# Fitting a nanobody to an acidic helix and the patch beside it

A surface that mixes charged and oily groups sets a binder an awkward chemical problem. Covering nonpolar side chains is usually favorable, but covering a carboxylate strips away water that needs replacing with other partners. This site, on a lecithin retinol acyltransferase-like protein from Branchiostoma floridae, had both: a helical stretch rich in aspartate and glutamate, and a loop bearing valine and isoleucine.

Target sequence: MDPSDVRRNNEDAVAECEKGDLIEFPRKKFGGSVSHWAAYVGRGRVIHFTGENKMSAKIQEDRFWDVVGDSVAIINNYLDGEKDVPPREKIVENARSKLGTTGYDAARNNCEHFATWCRYGVKWSQQVC

Starting nanobody: QVQLVESGGSLVQPGGSLRLSCAASGRTDYLRVMGWFRQAPGKEREFVAAIALRGGTPNYADSAKGRFTLSRDNTKNTVYLQMNSLKPDDTAVYYCAAKLLIKGIGEADRYLYWGQGTQVTVSS

A model of the two together, with the target as the first chain:
């Protein structure tokens, strides 16, 4: 996949994204089978559970373009058909309420659990492993 | 990673019909749009038809409206282009394409995944 096509996809994703949308970032460095997840909070920014290693991860706010790296960004609200979705401002409030929170089990699944909790009020994972 | 494979391209007489198929494989659950573009010799690739995969209605280029019908089978991750009343001007390589976002459904440079193409020739 051409890097310019990836960047164009990501420009469209951030332009199409609305507050409270969940964004999935498939990561190539683990063979593409592992995704990172974030909640979009507007103005090109996301809140997500992340860190340099699983022991030091925390919930923080970062710019979309600092998070996406070489991944394609996927807007993926996959539980919208199954769970109630609160107003978009409430989803953002949920995400902000957890800023700075830390935890030992900051595995990739925990980033998805955080994101789904923000939008749906429950922690879900598609079980990548 | 998504792979797209077209089939069904052939030589047909003017006024004839063809059905093209495009099967998607790999991580297809994230695809949002699938569709068809075509490229005639000496021309730029042009939009033919596409559909948003979650409850969408097909979109057609003006040249395809009324003659071509786009349909899908989500159980097989496959889209079909039924082409009727074919004209010599429809002669082209037809490419299946897919993208992850709805925006720019008719714009080729917004599509991430492309098939190898299947030749359609309309000639007497």
């Amino acid at each position: 996949m051409d890097p310019s096509d990836v960047r164009r996809n990501n420009e469209d994703a951030v332009a199409e994204c609305e507050k409270g949308d969940l964004i999935e970032f498939p990561r190539k460095k683990f063979g593409g089978s592992v995704s990172h997840w974030a909640a979009y909070v507007g103005r090109g920014r996301v809140i997500h559970f992340t860190g340099e290693n699983k022991m030091s991860a925390k919930i923080q706010e970062d710019r979309f373009w600092d998070v996406v790296g070489d991944s394609v960004a996927i807007i993926n609200n996959y539980l919208d058909g199954e769970k109630d979705v609160p107003p978009r401002e409430k989803i953002v409030e949920n995400a902000r309420s957890k800023l700075g929170t830390t935890g030992y089990d900051a595995a990739r699944n925990n980033c998805e659990h955080f994101a789904t909790w923000c939008r749906y009020g429950v922690k879900w994972s598609q079980q990548v492993c | 990673q998504v792979q797209l494979v077209e089939s069904g391209g052939s030589l047909v007489q003017p006024g004839g019909s063809l059905r093209l198929s495009c099967a998607a494989s790999g991580r297809t659950d994230y695809l949002r749009v699938m569709g068809w573009f075509r490229q005639a010799p000496g021309k730029e690739r042009e939009f033919v038809a596409a559909i948003a995969l979650r409850g969408g209605t097909p979109n057609y280029a003006d040249s395809a409206k009324g003659r071509f019908t786009l349909s899908r089978d989500n159980t097989k991750n496959t889209v079909y282009l039924q082409m009727n009343s074919l004209k010599p001007d429809d002669t082209a390589v037809y490419y299946c394409a897919a993208k992850l976002l709805i925006k720019g459904i008719g714009e080729a440079d917004r599509y991430l995944y492309w098939g190898q193409g299947t030749q359609v020739t309309v000639s007497s």

None of these binders was made or assayed, so every structure and outcome is a prediction. Residues are numbered sequentially along each chain, not by an antibody scheme.

In the starting model, the nanobody's third binding loop, CDR3, lay against the helical stretch, while CDR1 reached the target's Glu24 and the loop around Ile75. Each mutant was built on the running best, initially the starting design, and compared with it.

Mutant 1. Binder tyrosine 30 went to serine and leucine 101 to arginine. Tyr30 had hydrogen-bonded to target Glu24 and rested against Glu24, Ile74 and Asn76, while Leu101 had nestled among target Asn9, Asp12, Ala13, Glu16 and Ile75. The prediction was a regression from the running best. No reliable pose emerged, and the blame could not be divided between losing a ring and adding a long, charged side chain.

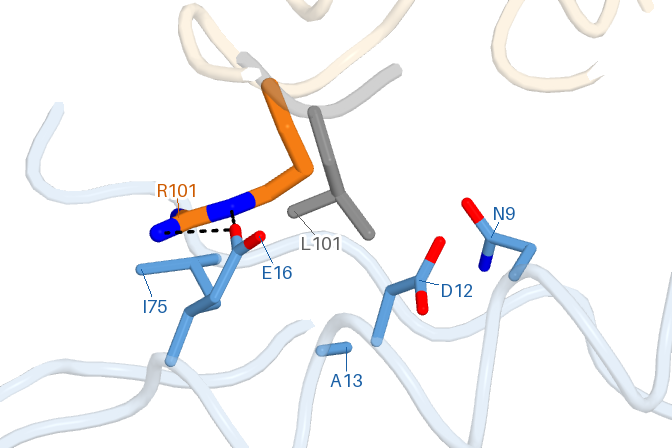
Leucine 101 to arginine near target Asn9, Asp12, Ala13, Glu16 and Ile75, with the old side chain gray, the new one orange and target residues blue. These views use one predicted model apiece and draw its polar contacts as dashes; some don't hold up in repeat predictions, and the text doesn't count them.

Mutant 2. In CDR3, leucine 100, which had leaned on target Val72, was changed to methionine. Due to this substitution, the modelled interaction was undermined. The binder could not be placed with confidence; perhaps branched leucine fitted this nonpolar spot better than a more flexible chain did.

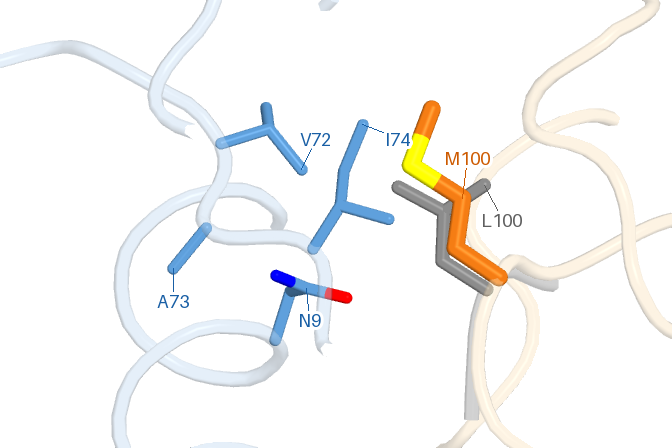
Leucine 100 to methionine beside target Asn9, Val72, Ala73 and Ile74.

Mutant 3. Leucine 112 to methionine altered a CDR3 residue that had touched target Met1, Asp5 and Asn9. Under this substitution, predicted affinity held about steady, and leucine was kept. Methionine still reached Met1 and Asn9 and traded Asp5 for Val72, suggesting that another nonpolar chain could do the job. Elsewhere, binder Tyr30 lost its hydrogen bond and packing with target Glu24, at no evident net cost.

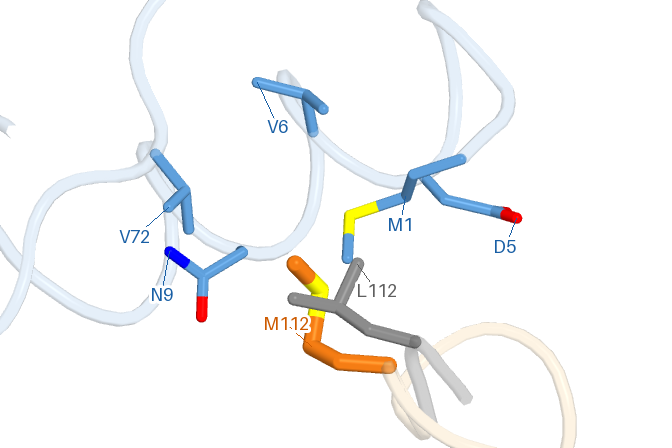
Leucine 112 to methionine among target Met1, Asp5, Val6, Asn9 and Val72.

Mutant 4. Threonine 57, a CDR2 residue with no lasting target contact, became aspartate. Compared with the running best, this was predicted to enhance affinity, and Asp57 was carried forward. The aspartate made no lasting contact either, so the contacts did not explain the gain.

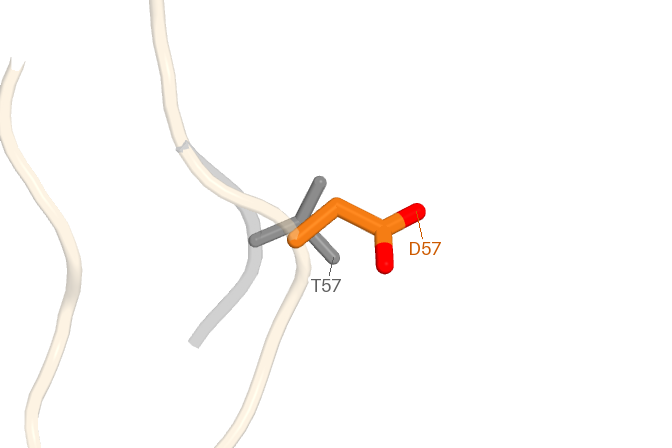
Threonine 57 to aspartate, with no target residue close enough to draw.

Mutant 5. Lysine 103 to leucine replaced a CDR3 residue that had only grazed target Ala15 and Glu16. The modelled binder was likely far looser than the running best. It had no dependable pose, and lysine's faint contacts did not account for so large a loss.

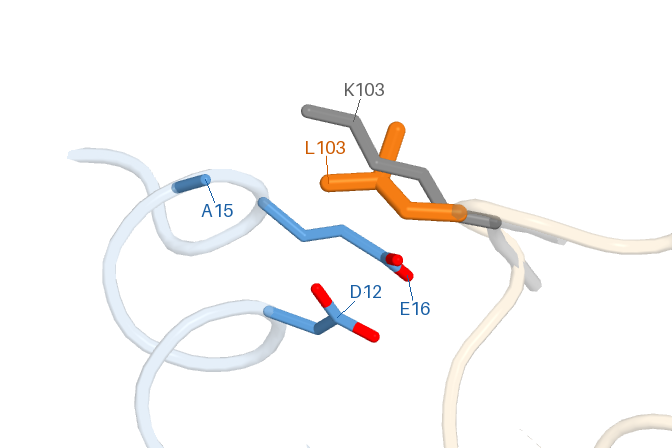
Lysine 103 to leucine near target Asp12, Ala15 and Glu16.

Mutant 6. In CDR1, aspartate 29, which had just brushed target Asn76, was lengthened to glutamate. The computed result was essentially no change from the running best, so aspartate stayed. Glutamate found no steady partner, consistent with a peripheral position where the same charge on a longer chain mattered little.

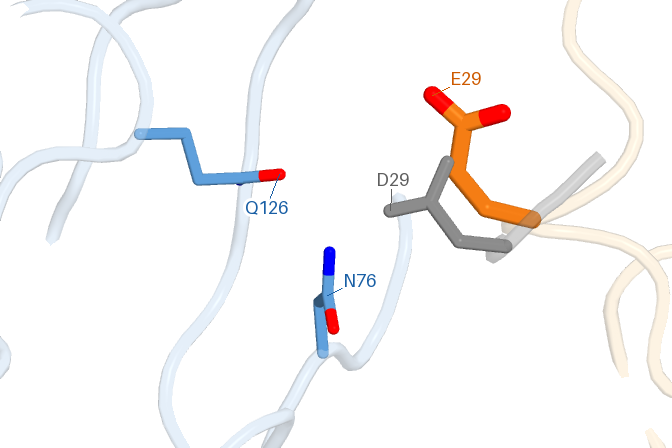
Aspartate 29 to glutamate near target Asn76 and Gln126.

Mutant 7. Binder tyrosine 30 was changed to histidine. In the running best, it had hydrogen-bonded to target Glu24 and lain against Glu24 and Ile74. Due to the substitution, the predicted interaction was severely undermined. No trustworthy pose remained, but histidine's smaller, more polar ring plausibly could not match tyrosine's reach and packing.

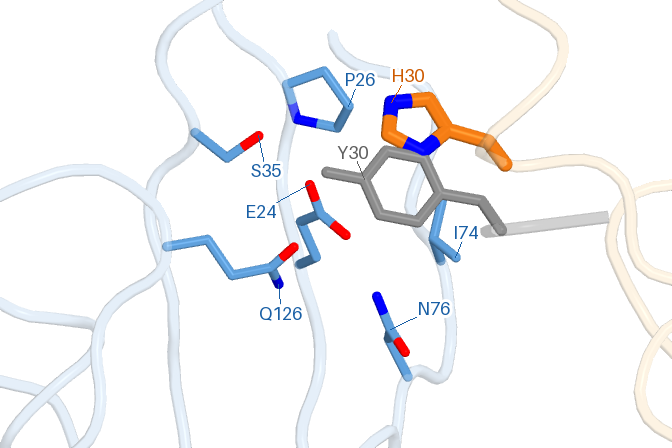
Tyrosine 30 to histidine amid target residues including Glu24, Pro26, Ile74 and Asn76.

Mutant 8. Tyrosine 30 to phenylalanine was paired with arginine 110 to tyrosine in CDR3. Binder Tyr30 had engaged target Glu24 and Ile74, while Arg110 had lain against target Arg8 and Asp12, forming a salt bridge with the latter. Under these substitutions, computed affinity went down sharply, and the binding geometry was left uncertain. The pair removed both a hydrogen-bonding hydroxyl and a positive charge, and either or both could have been responsible.

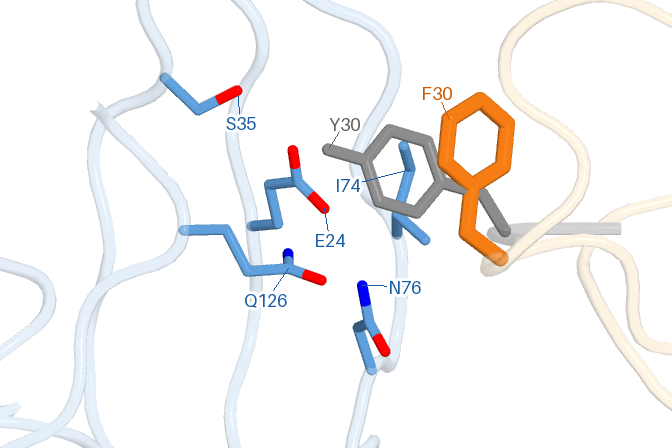
Tyrosine 30 to phenylalanine near target Glu24, Ser35, Ile74, Asn76 and Gln126.

Mutant 9. Alanine 52 went to serine in CDR2, and isoleucine 105 to valine in CDR3. Neither had held a steady target contact. Compared with the running best, the pair was predicted to roughly preserve affinity, and it was not adopted. The new residues also stayed unengaged, which probably explained why these modest changes were tolerated.

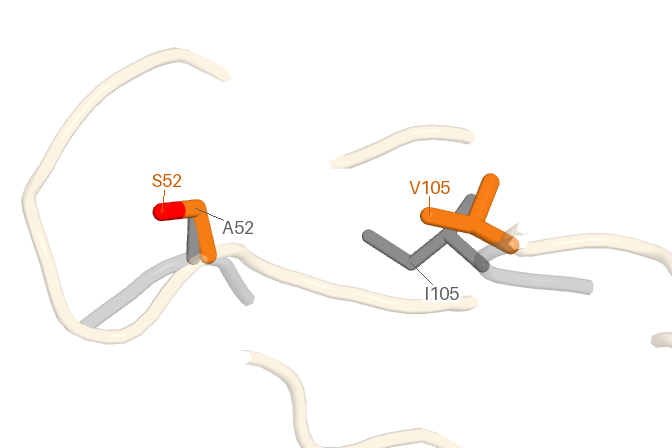
Alanine 52 to serine and isoleucine 105 to valine, with no target residue near enough to show.

Mutant 10. The binder's aspartate 29 became asparagine, and its arginine 110 became threonine. Asp29 had skimmed target Asn76, whereas Arg110 had touched target Arg8 and paired with Asp12. The prediction was a binder likely much looser than the running best, with no settled pose. Both mutants lacking Arg110 had now fared badly, which pointed to its salt bridge, although neither changed it alone.

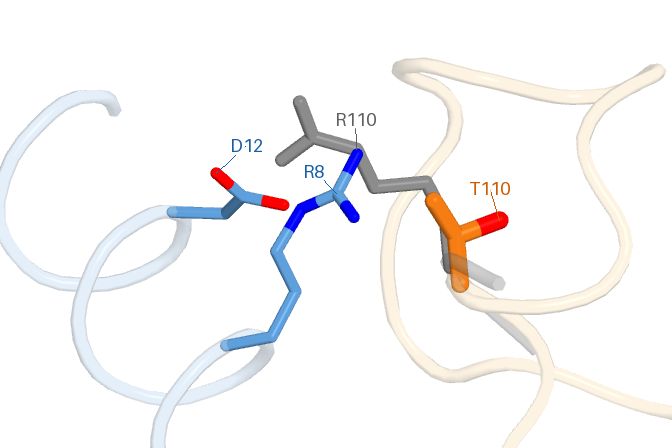
Arginine 110 to threonine beside target Arg8 and Asp12.

Mutant 11. In CDR3, lysine 103 went to isoleucine and glycine 104 to asparagine. The lysine had barely reached target Ala15 and Glu16, and the glycine had no stable contact. The prediction was an improvement on the running best, and both substitutions were kept. Ile103 packed against target Asp12, Ala15 and Glu16, with a backbone hydrogen bond to Glu16, while Asn104 hydrogen-bonded to Asp12. Binder Lys99 also gained a salt bridge to Asp12, binder Ile102 met Glu16, and binder Tyr30 met target Pro26. The loop seemed to have settled more closely onto the helix, though neither substitution could take sole credit.

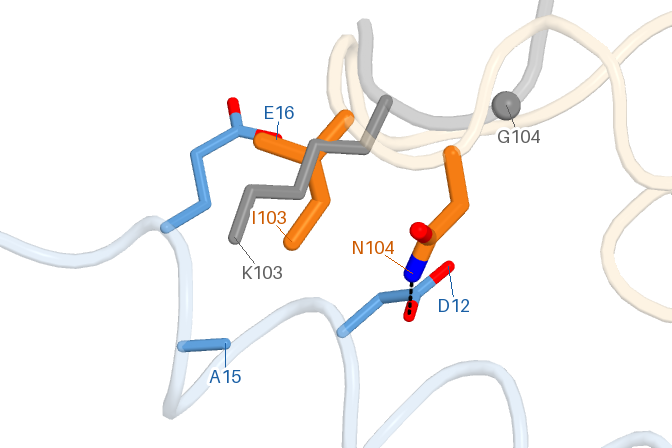
Lysine 103 to isoleucine and glycine 104 to asparagine alongside target Asp12, Ala15 and Glu16.

Mutant 12. Binder leucine 112, still resting on target Met1, Asp5 and Asn9, was changed to arginine. Due to this substitution, the computed interaction was badly undermined, and no convincing pose was found. Since methionine had been tolerated, the spot probably favored a nonpolar chain over a long, charged one, despite the acidic Asp5 nearby.

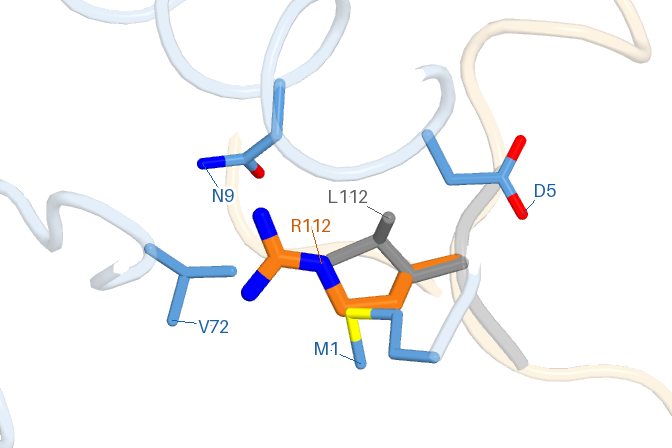
Leucine 112 to arginine, laid onto the earlier design's pose, with target Met1, Asp5, Asn9 and Val72.

Mutant 13. Isoleucine 103 to leucine moved the branch point of a binder residue that had contacted target Asp12, Ala15 and Glu16. Under this substitution, predicted affinity went down. Leucine kept Ala15, Glu16 and the backbone hydrogen bond but lost Asp12, and binder Arg110 came close to the like charge of target Arg8. Because the two side chains are isomers, shape was the likely cause, with isoleucine's branch near the backbone better suiting this loop.

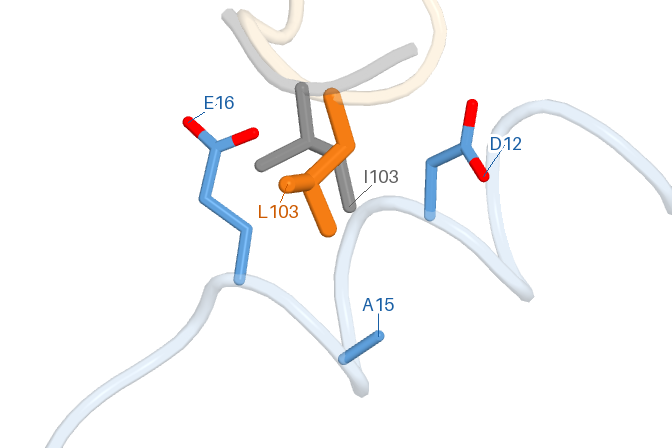
Isoleucine 103 to leucine next to target Asp12, Ala15 and Glu16.

Mutant 14. Binder leucine 101, seated among target Asn9, Asp12, Ala13, Glu16 and Ile75, became threonine. Compared with the running best, this was predicted to enhance affinity greatly, and Thr101 was carried forward. Threonine gave up Asn9 and Ile75 but kept the other contacts and hydrogen-bonded to Asp12. Binder Leu100 picked up target Asn9, while binder Ile103 let go of target Ala15. A small hydroxyl-bearing residue probably suited this acidic spot because it offered the carboxylate a partner, which leucine could not.

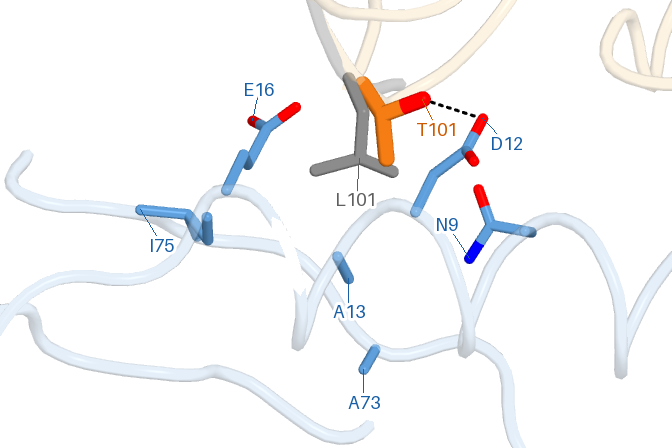
Leucine 101 to threonine among target Asn9, Asp12, Ala13, Glu16, Ala73 and Ile75.

Mutant 15. Tyrosine 30 to leucine replaced the binder ring that had hydrogen-bonded to target Glu24 and covered Glu24, Pro26 and Ile74. The modelled binder was likely looser than the running best. Leucine retained only Ile74. Farther off, binder Leu100 lost target Asn9 and binder Thr101 lost its hydrogen bond to target Asp12, suggesting that tyrosine also helped keep CDR3 aligned on the helix.

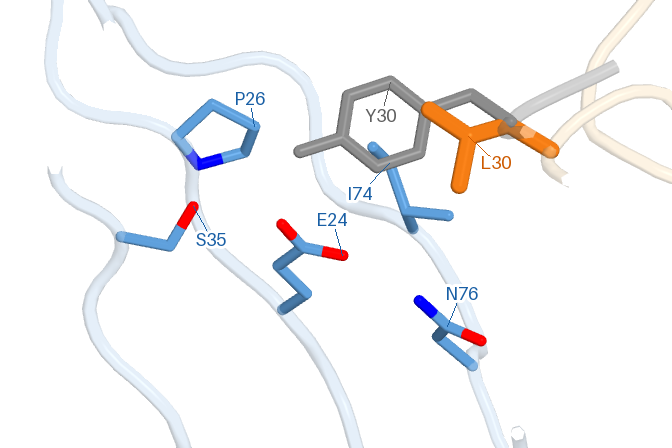
Tyrosine 30 to leucine near target Glu24, Pro26, Ser35, Ile74 and Asn76.

Mutant 16. Binder threonine 101 went to glycine and asparagine 104 to tyrosine. Both had hydrogen-bonded to target Asp12, and the threonine had also packed against Asp12, Ala13 and Glu16. The prediction was a large regression from the running best, without a reliable pose. Losing those hydrogen bonds was a plausible cause, though glycine's flexibility or tyrosine's bulk could also have contributed.

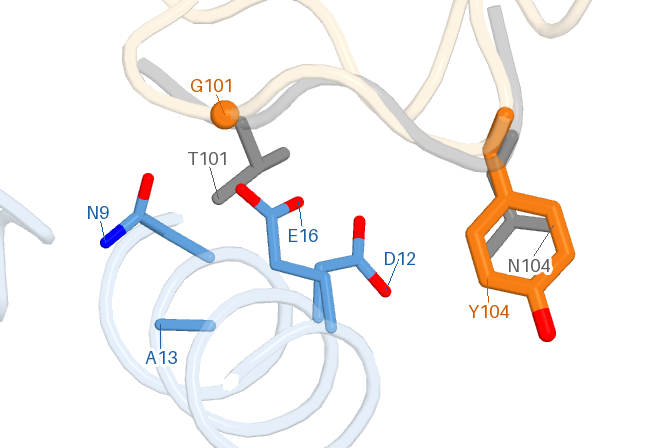
Threonine 101 to glycine and asparagine 104 to tyrosine near target Asn9, Asp12, Ala13 and Glu16.

Mutant 17. In CDR2, arginine 54, which had no persistent target contact, became lysine. The substitution left the predicted interaction essentially undisturbed, and arginine was retained. Lysine made no persistent contact either and carried the same charge, so the target probably saw little difference.

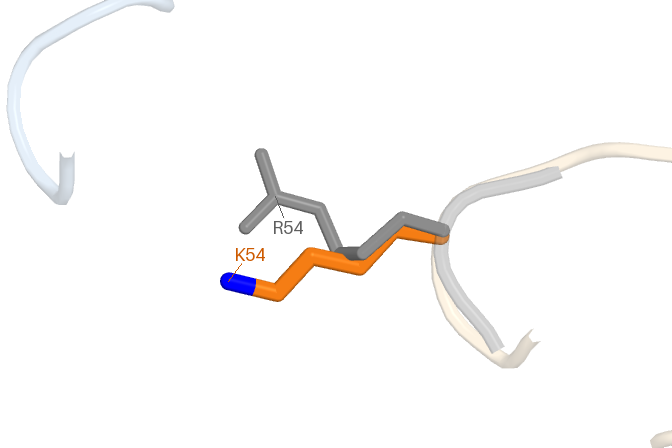
Arginine 54 to lysine, with no target residue within drawing range.

The overall best was mutant 14, predicted to bind far better than the start, with a confidently modelled interface. It carried threonine 57 to aspartate, leucine 101 to threonine, lysine 103 to isoleucine and glycine 104 to asparagine.

Final sequence: QVQLVESGGSLVQPGGSLRLSCAASGRTDYLRVMGWFRQAPGKEREFVAAIALRGGDPNYADSAKGRFTLSRDNTKNTVYLQMNSLKPDDTAVYYCAAKLTIINIGEADRYLYWGQGTQVTVSS

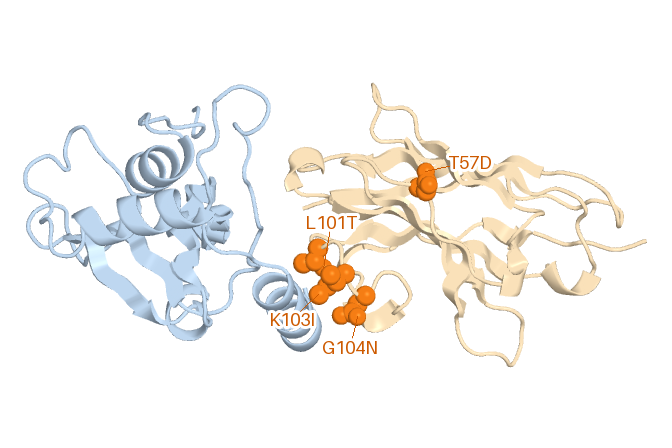
The whole final complex, with the target pale blue, the binder pale orange and side chains that differ from the start as orange spheres.

The predictions favored a binder that surrounded target Asp12 with polar partners: salt bridges from Lys99 and Arg110, and hydrogen bonds from Thr101 and Asn104. On either side, binder Asp109 paired with target Arg8, and binder Ile102 and Ile103 made backbone hydrogen bonds with target Glu16. Around this polar center they favored well-fitted nonpolar residues on the binder: leucine at 100, isoleucine at 103, and leucine or methionine at 112, next to Tyr113 on target Met1. In CDR1, they favored tyrosine at 30, spanning target Glu24, Pro26 and Ile74, while binder Arg32 hydrogen-bonded to the backbone of target Ile75.

They disfavored replacing the binder's Tyr30, or placing methionine at 100, leucine at 103 or arginine at 112. Losing Arg110 also looked costly, although that evidence came only from paired substitutions. Conservative changes at binder positions 29, 52, 54 and 105 made little predicted difference, while aspartate was favored at 57 for reasons the contacts did not reveal.